The target is a predicted nucleic-acid-binding protein (DUF448 domain) from Campylobacter: MNKFHKPIRMCVVCKGRFFQKELFKFGSINGEITPNPKNIRSFYICNECINKDKKDLKKPLSRFSKNSVNLKEMLANG

The starting binder is an antibody Fv, with heavy and light variable domains: VH: QVQLVQSGAEVKKPGSSVKVSCKASGGTHNNYLVHWVRQAPGQGLEWMGIISMTSGETYYNQRFKGRVTITADESTSTAYMELSSLRSEDTAVYYCAREDSGYGAPTAMSVWGQGTLVTVSS VL: DIVMTQTPLSLSVTPGQPASISCRSSQSLLDDLGETYLHWYLQKPGQSPQLLIYEVSNRFSGVPDRFSGSGSGTDFTLKISRVEAEDVGVYYCMQSVDLAVTFGQGTKLEIK

Structure prediction before any mutation:
Amino acid sequence: MNKFHKPIRMCVVCKGRFFQKELFKFGSINGEITPNPKNIRSFYICNECINKDKKDLKKPLSRFSKNSVNLKEMLANG
Amino acid sequence: QVQLVQSGAEVKKPGSSVKVSCKASGGTHNNYLVHWVRQAPGQGLEWMGIISMTSGETYYNQRFKGRVTITADESTSTAYMELSSLRSEDTAVYYCAREDSGYGAPTAMSVWGQGTLVTVSS
Amino acid sequence: DIVMTQTPLSLSVTPGQPASISCRSSQSLLDDLGETYLHWYLQKPGQSPQLLIYEVSNRFSGVPDRFSGSGSGTDFTLKISRVEAEDVGVYYCMQSVDLAVTFGQGTKLEIK
Repeated sequence: MNKFHKPIRMCVVCKGRFFQKELFKFGSINGEITPNPKNIRSFYICNECINKDKKDLKKPLSRFSKNSVNLKEMLANG
Repeated sequence: QVQLVQSGAEVKKPGSSVKVSCKASGGTHNNYLVHWVRQAPGQGLEWMGIISMTSGETYYNQRFKGRVTITADESTSTAYMELSSLRSEDTAVYYCAREDSGYGAPTAMSVWGQGTLVTVSS
Repeated sequence: DIVMTQTPLSLSVTPGQPASISCRSSQSLLDDLGETYLHWYLQKPGQSPQLLIYEVSNRFSGVPDRFSGSGSGTDFTLKISRVEAEDVGVYYCMQSVDLAVTFGQGTKLEIK
């Protein structure tokens, strides 16, 4: 498996590199973003980018979701 | 414009420790990483480790076997690298280098300090 | 550790002529999001290294367009279309895809 342990990952929104512990973990199933996924491919978003408005997140997240999302709400419910 | 200013040259005896500082000035306060890289006389670049200036998380090159400790003081925008149990082979110029976060920023060391010569001699 | 191998290790070029430096990695530098973490630096005599090219082919701010980078996977190239006297120094490739960052050995460029 995984090769893995890469403690540094890229935020998909700002493209900055961060330690993985500094990032929020998400996945995408059928065009819907899911926090803290299990057994699916993950992507990561930094704390500053979690707090961006939906308009600023639409383009960077378009490959993972067809709709605008509110990441703060998603994390609060998960 | 960000600049990294390092502490001055040092002469050390074998078995002692050295602590080099790296202060950032003149830039914005995005999240960023600080790398430490050294260069022995006439030789190439050797990566030593990295720290997140925001969280203090670190990762080290295992070749140093725990002799390197990297720390940060976010309030003064200063990173530190301490190398212990010095040997003559540790004689080198020590650089700090900054990797910024942010959209469009290079995922590479885009700003380098001026270097700090550390000489270890008996 | 990922080993980075540069060729040639030394290069002597007549001003105005092209130069090409190869960097080969011991494993792929492509991450699982499609980004490739291969970068080029120049260290001019007596100076700190400076970033030239990041992520294979992106020129850093202020780098002249006579510098270009290309490659994929494990094979990468830095090209200088017309070498100038100010291009003298040591060129390093570097990978940052792995836990431990590694540099190539350096390629010293001199003017004939």

Every structure and binding outcome here is a computational prediction, with no assay behind it. Binder residues carry H: or L: for the heavy or light chain, target residues have no prefix, and numbering runs sequentially along each chain.

The site centres on strand residues I8 to M10 and K15 to F19. Around them lie K21, E22 and E48 in helices, and loop residues including K6, P7, V12, C14, R41 and R63. It is a largely basic surface, broken up by hydrophobic and acidic side chains. Each variant is made from the running best, initially the starting design, and compared with it.

H:S101, in CDR-H3, rests against F18. Is H:S101K an upgrade?

Result: No, the prediction is more of a sidegrade, and the serine stays. Lysine keeps the F18 contact and forms a salt bridge with E22, which also gains a hydrogen bond from H:T54. Meanwhile H:N31 leaves F18 and H:L33 leaves R17, so gains and losses may cancel.

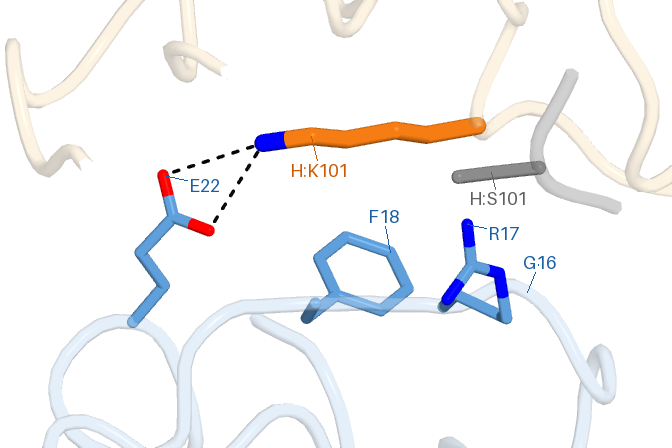
H:S101K beside R17, F18 and E22, with the old side chain in gray, the new one in orange and target residues in blue. Each close-up shows one of several predicted models, with close polar atoms joined by dashes; the text goes by what most predictions agree on, which may be fewer bonds.

Glutamine offers a neutral replacement for the same serine next to F18. Does H:S101Q weaken or strengthen binding to the target?

Result: It strengthens predicted binding and joins the running best. Glutamine still lies against F18 and adds a hydrogen bond to the backbone of R17. The H:N31 and H:L33 contacts are lost just as with lysine, which suggests that an amide engaging the strand's backbone is the better trade here.

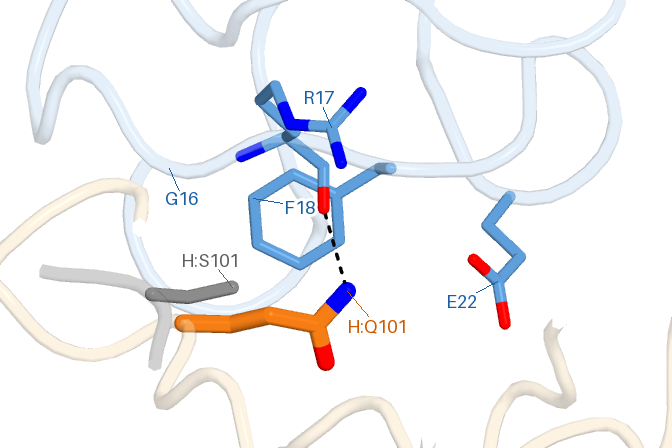
H:S101Q with G16, R17, F18 and E22.

H:H35, in CDR-H1, only grazes R17. Does the H:H35F variant weaken or strengthen the association between binder and target?

Result: It weakens the modelled association, so histidine stays. Phenylalanine makes equally slight contact with R17, and the contacts do not explain the drop. Histidine's smaller, polar ring may fit better within the antibody itself.

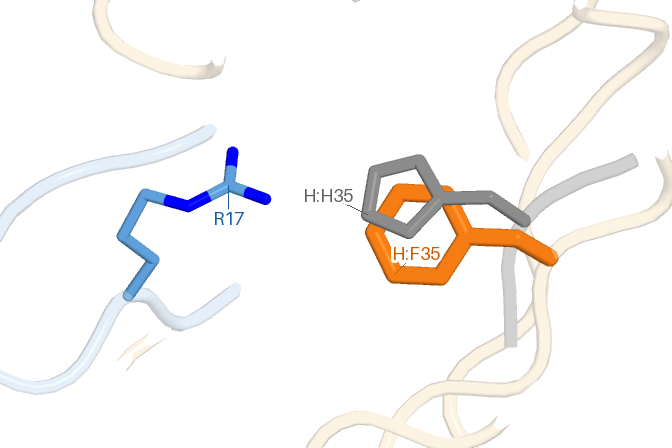
H:H35F with R17.

Back in CDR-H3, H:Q101 touches F18 and hydrogen-bonds to the R17 backbone. What happens to binding if H:Q101G is introduced?

Result: Predicted binding decreases sharply, and glutamine is kept. The variant yields no reliable bound structure to inspect. Glycine has no side chain to offer F18 or R17, and it may also loosen the loop.

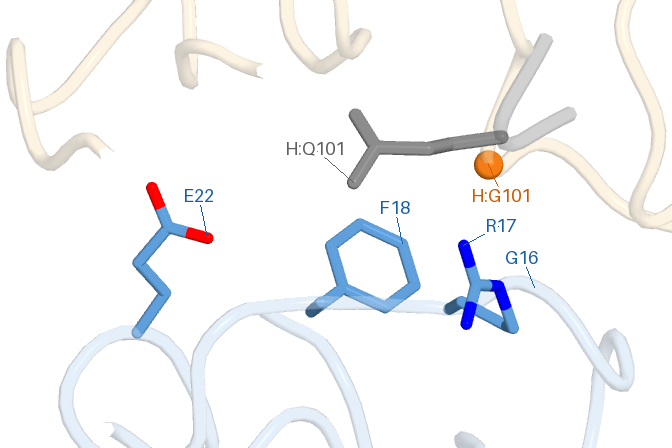
H:Q101G with G16, R17, F18 and E22.

H:N31, in CDR-H1, now just brushes E48. Is H:N31R harmful or helpful?

Result: Helpful, by prediction, and it is carried forward. Arginine lies along E48 and forms a salt bridge with it, while H:Y103 also comes into contact with E48. A long, positive side chain seems to suit an acid that asparagine could hardly reach.

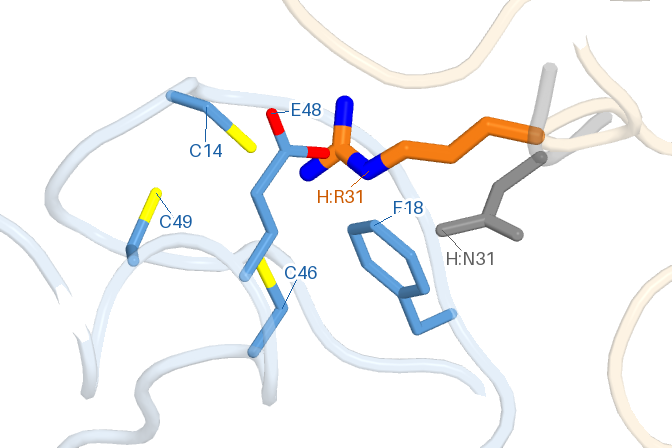
H:N31R with C14, F18, C46 and E48.

H:S52, in CDR-H2, sits against F19 and hydrogen-bonds to E22. Is H:S52L an upgrade?

Result: No, it is a large predicted downgrade, and serine stays. No trustworthy model of the complex emerges. Leucine cannot supply the hydroxyl's hydrogen bond, and it is probably too bulky for the space beside F19.

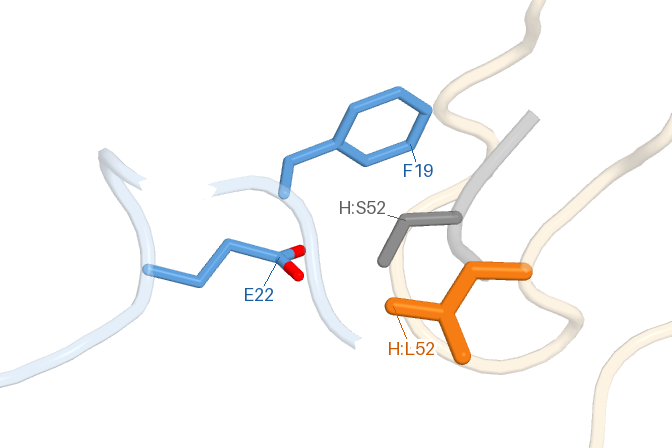
H:S52L with F19 and E22.

In CDR-H1, H:R31 meets E48 through both packing and charge. Does H:R31F weaken or strengthen binding?

Result: It greatly weakens computed binding, so arginine is retained. Phenylalanine still touches E48 but cannot form the salt bridge. H:Y103 trades E48 for V13, and H:L33 regains R17. The likely lesson is that bulk alone is a poor match for this acid, since a nonpolar ring screens it from water without offering a partner.

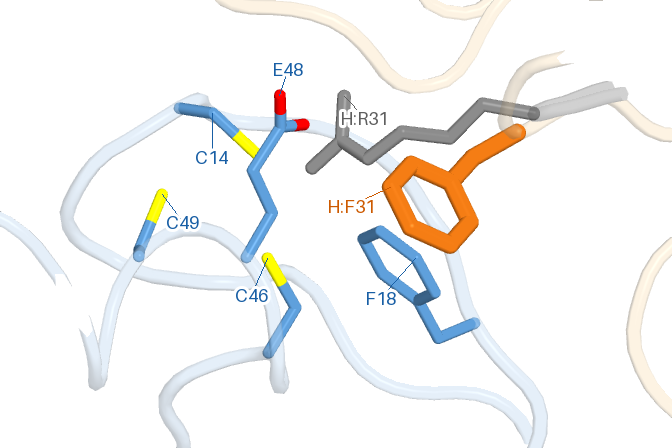
H:R31F with C14, F18, C46 and E48.

On the light chain, L:Y37 in CDR-L1 leans on M10 and R17. Does the L:Y37L variant weaken or strengthen the association?

Result: It is predicted to do neither, and the running best is unchanged. Leucine only skims both residues. L:D31 takes up contact with M10 as L:E35 loses it, while H:Y103 leaves E48 and L:L99 leaves K6. The tyrosine's packing appears dispensable.

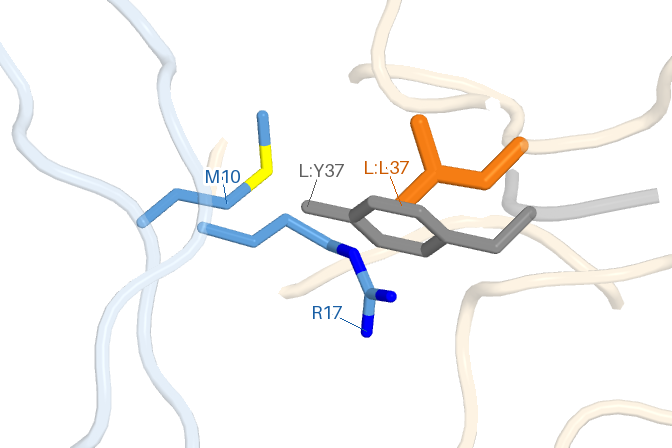
L:Y37L with M10 and R17.

H:T107 in CDR-H3 touches R17, and L:Y37 touches M10 and R17. In CDR-L3, L:S96 has a backbone hydrogen bond to R17, while L:A100 makes no lasting target contact. What happens to binding when H:T107S, L:Y37R, L:S96D and L:A100P go in together?

Result: Predicted binding increases, and all four enter the running best. H:S107 stays against R17 and hydrogen-bonds to the K15 backbone. L:D96 keeps the backbone bond and adds packing and a salt bridge with R17. L:R37 also touches R17, placing like charges close together, and L:P100 has no steady contact.

Elsewhere, salt bridges form from L:D32 to R9 and from L:D98 to K6, while H:Y103 leaves E48, L:E35 leaves M10 and L:L99 leaves K6. Better pairing of binder acids with a basic surface is a plausible explanation, but no single substitution can take the credit.

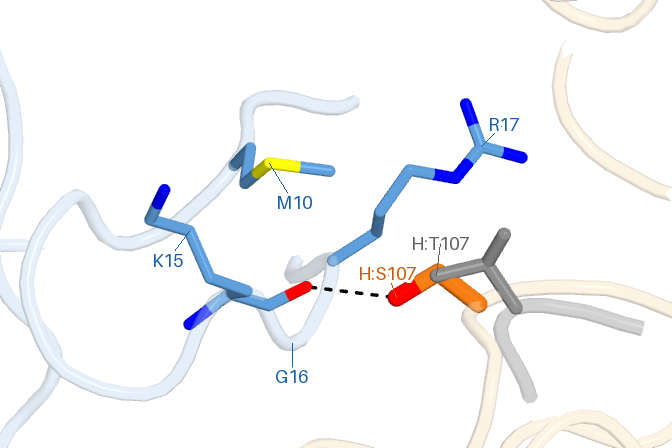
H:T107S with M10, K15, G16 and R17.

L:D32, in CDR-L1, has that salt bridge with R9 and a backbone hydrogen bond to R41. Is L:D32E harmful or helpful?

Result: Neither, as modelled, so aspartate stays. The longer acid loses both interactions and only brushes R9 and M10. The contacts alone would suggest a cost, so these particular bonds may contribute little.

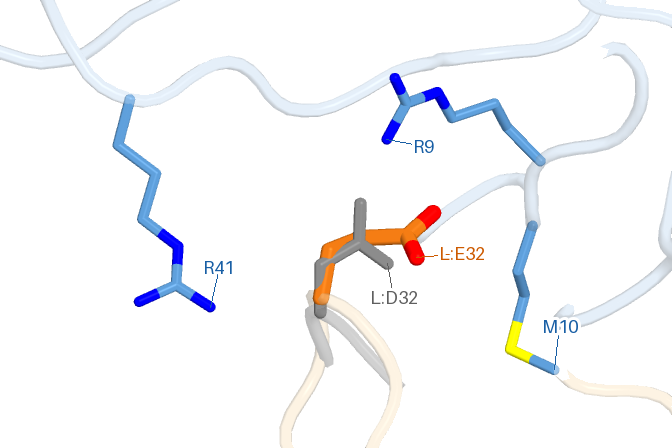
L:D32E with R9, M10 and R41.

Its neighbour L:L33 nestles against M10 and V12. Is L:L33I an upgrade?

Result: No, it is a predicted sidegrade and is not carried forward. Isoleucine keeps M10, loses V12 and gains a backbone hydrogen bond to R63, while L:E35 forms a salt bridge with K15. Either hydrophobic shape seems adequate beside M10.

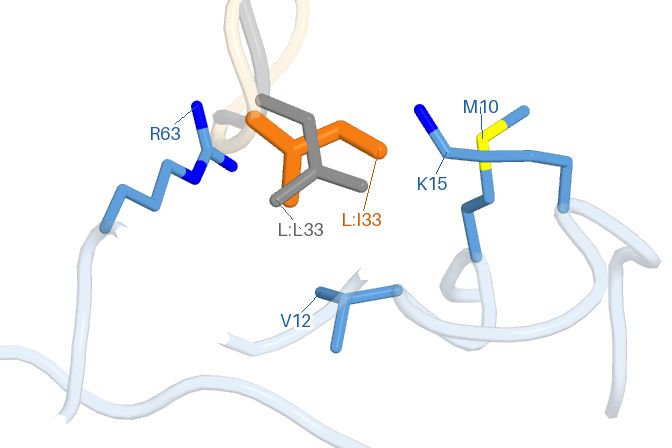
L:L33I with M10, V12, K15 and R63.

In the running best, H:R31 touches F18 and pairs with E48, while H:E57 in CDR-H2 lies against F19 and K21, forming a salt bridge with the lysine. L:R37 touches R17, and L:L99 in CDR-L3 covers P7 and I8. Does combining H:R31N, H:E57D, L:R37Y and L:L99P weaken or strengthen binding?

Result: It weakens predicted binding by a wide margin, and none is kept. H:N31 loses E48 and scarcely reaches F18. H:D57 retains the glutamate's contacts but puts its negative charge near E22. L:Y37 only grazes M10, and L:P99 has no stable contact.

The links from H:S107 to K15, L:D32 to R9 and L:L33 to V12 also disappear, although H:Y103 gains C14 and L:E35 gains M10 and K15. Losing the E48 salt bridge probably contributes, given the earlier variants at H:31, and repulsion from E22 may add to it.

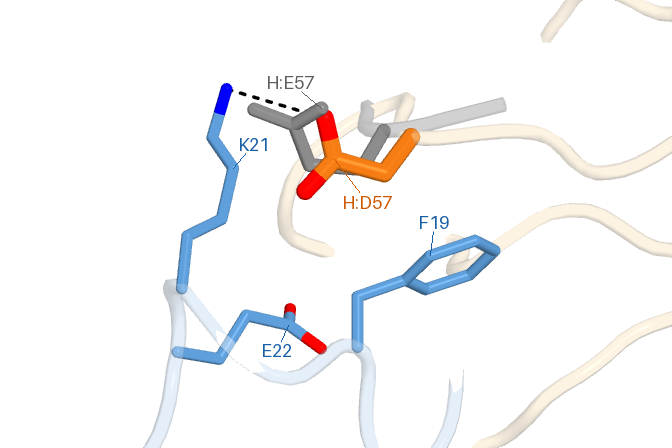
H:E57D with F19, K21 and E22.

H:E57 contacts F19 and K21, and H:Q101 contacts F18 and the R17 backbone. L:R37 and L:D96 both touch R17, the aspartate forming a salt bridge. Does a variant with H:E57Y, H:Q101S, L:R37Y and L:D96L weaken or strengthen the association?

Result: It does neither in the prediction, and the running best stands. H:Y57 spreads over F19, K21 and E22. H:S101 keeps F18 and, in this setting, also bonds to the R17 backbone. L:Y37 and L:L96 both rest on R17, with the leucine preserving the backbone hydrogen bond.

The salt bridges from H:57 and L:96 are gone, as are the links from L:D98 to K6 and L:L33 to V12. In exchange, H:L33 meets F19, H:T54 bonds to E22 and L:D32 forms a salt bridge with R41. New contacts may offset the lost ones, though individual effects cannot be separated.

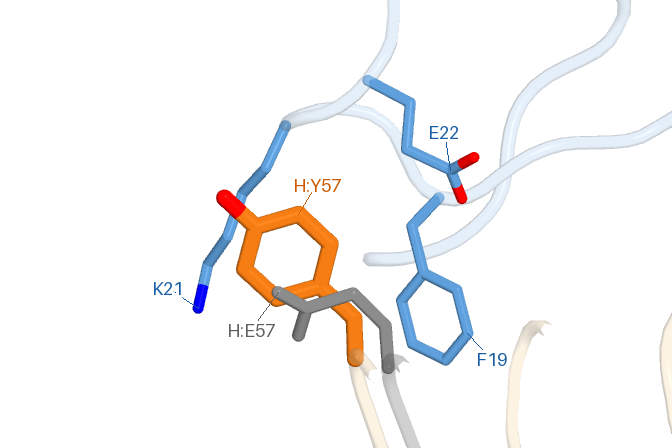
H:E57Y with F19, K21 and E22.

H:L33, in CDR-H1, makes only glancing contact with R17 and F19. What happens to binding with H:L33Y?

Result: Computed binding decreases steeply, so leucine stays. Tyrosine presses against F18, F19 and E22 and hydrogen-bonds to E22 and the F19 backbone. However, the binder shifts on the target, losing the packing of H:R31 on E48, the H:S107 bond to K15 and the L:D98 salt bridge with K6. The larger ring seems to win local contacts at the expense of the wider fit.

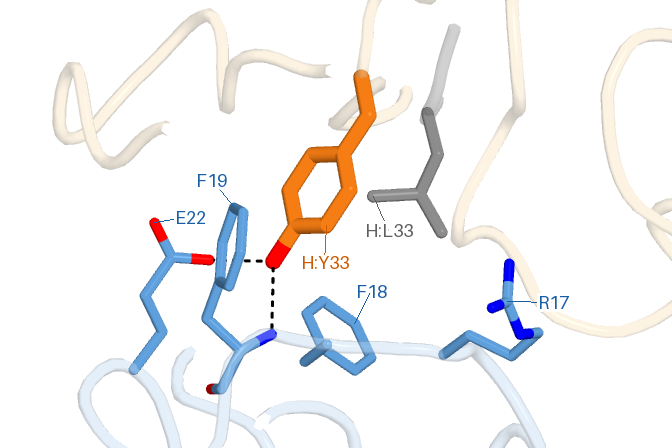
H:L33Y with R17, F18, F19 and E22.

L:L99, in CDR-L3, lies over P7 and I8. Is L:L99P on its own harmful or helpful?

Result: Apparently neither for predicted binding, and leucine remains. Proline keeps P7 and gives up I8. That contact looks expendable, and this substitution alone does not account for the drop in the earlier combination that included it.

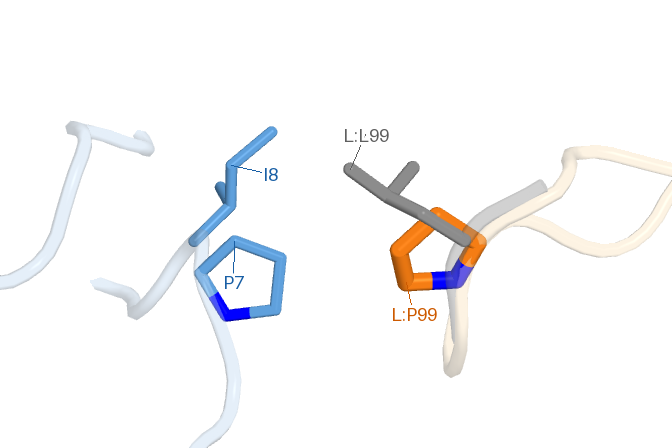
L:L99P with P7 and I8.

L:R37 sits against R17 despite their shared positive charge. Is L:R37Y by itself an upgrade?

Result: No, it is modelled as a sidegrade, so arginine stays. Tyrosine touches R17 without the repulsion, H:T54 bonds to E22, and L:E35 engages M10 and K15. Against that, the salt bridges from H:E99 to R17 and L:D32 to R9 vanish, and L:L33 leaves V12. These changes may roughly balance.

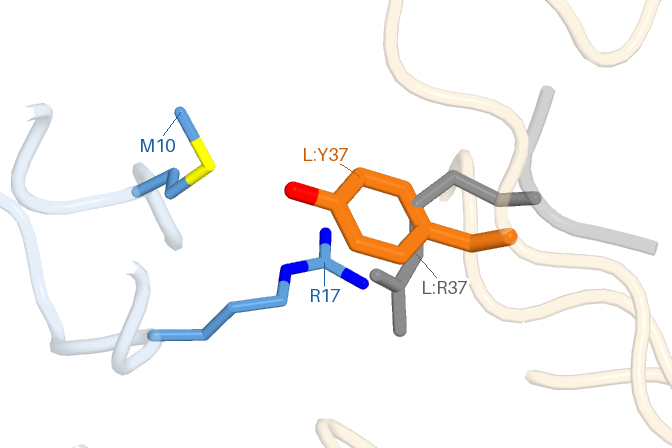
L:R37Y with M10 and R17.

Histidine is a shorter, mostly neutral alternative to that arginine against R17. Does L:R37H weaken or strengthen binding?

Result: Neither; predicted binding is steady, and arginine is kept. Histidine only skims M10 and R17, while L:E35 gains a salt bridge with K15 and L:D32 loses its bridge with R9. With leucine, tyrosine, arginine and histidine all tolerated, L:37 appears to demand no particular chemistry.

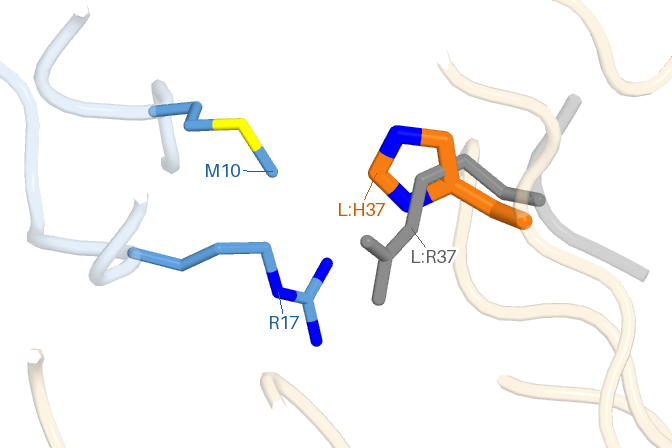
L:R37H with M10 and R17.

The best design overall carries H:N31R, H:S101Q, H:T107S, L:Y37R, L:S96D and L:A100P. Its interface is modelled with confidence, and it is predicted to bind far better than the start.

Its sequence is: VH: QVQLVQSGAEVKKPGSSVKVSCKASGGTHNRYLVHWVRQAPGQGLEWMGIISMTSGETYYNQRFKGRVTITADESTSTAYMELSSLRSEDTAVYYCAREDQGYGAPSAMSVWGQGTLVTVSS VL: DIVMTQTPLSLSVTPGQPASISCRSSQSLLDDLGETRLHWYLQKPGQSPQLLIYEVSNRFSGVPDRFSGSGSGTDFTLKISRVEAEDVGVYYCMQDVDLPVTFGQGTKLEIK

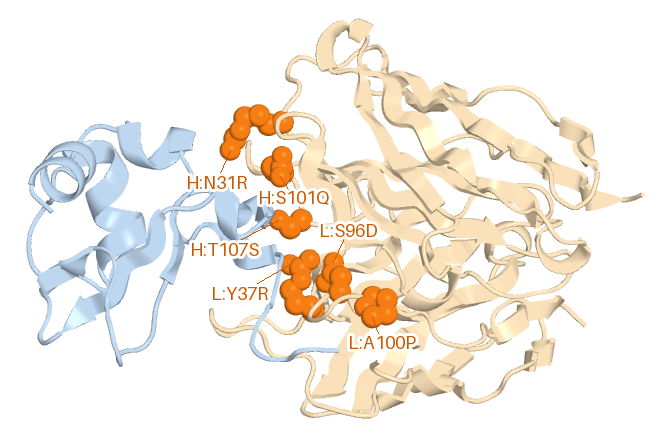
The whole final complex, with the target in pale blue, the binder in pale orange and side chains that differ from the start as orange spheres.

For this target, the predictions most clearly favor arginine at H:31, pairing with E48, and a neutral polar side chain at H:101 that touches F18 and bonds to the R17 backbone. Glutamine does best there among the single substitutions, although serine can make the same contacts in another setting. They also favor keeping a small hydroxyl at H:52 beside F19 and E22, leucine over tyrosine at H:33, and histidine over phenylalanine at H:35.

Around R17, the favored design combines serine at H:107 and aspartate at L:96 with proline at L:100, though these are supported only as part of a group. Light-chain acids face K6, R9 and R17, yet their individual salt bridges seem replaceable. There is room to vary L:32, L:33, L:37 and L:99.

The predictions argue against glycine at H:101, a nonpolar ring facing E48, and extra bulk at H:33 or H:52. More tentatively, they caution against a short acid at H:57 near E22. Above all, they favor added contacts that leave the binder seated as it was across the strands.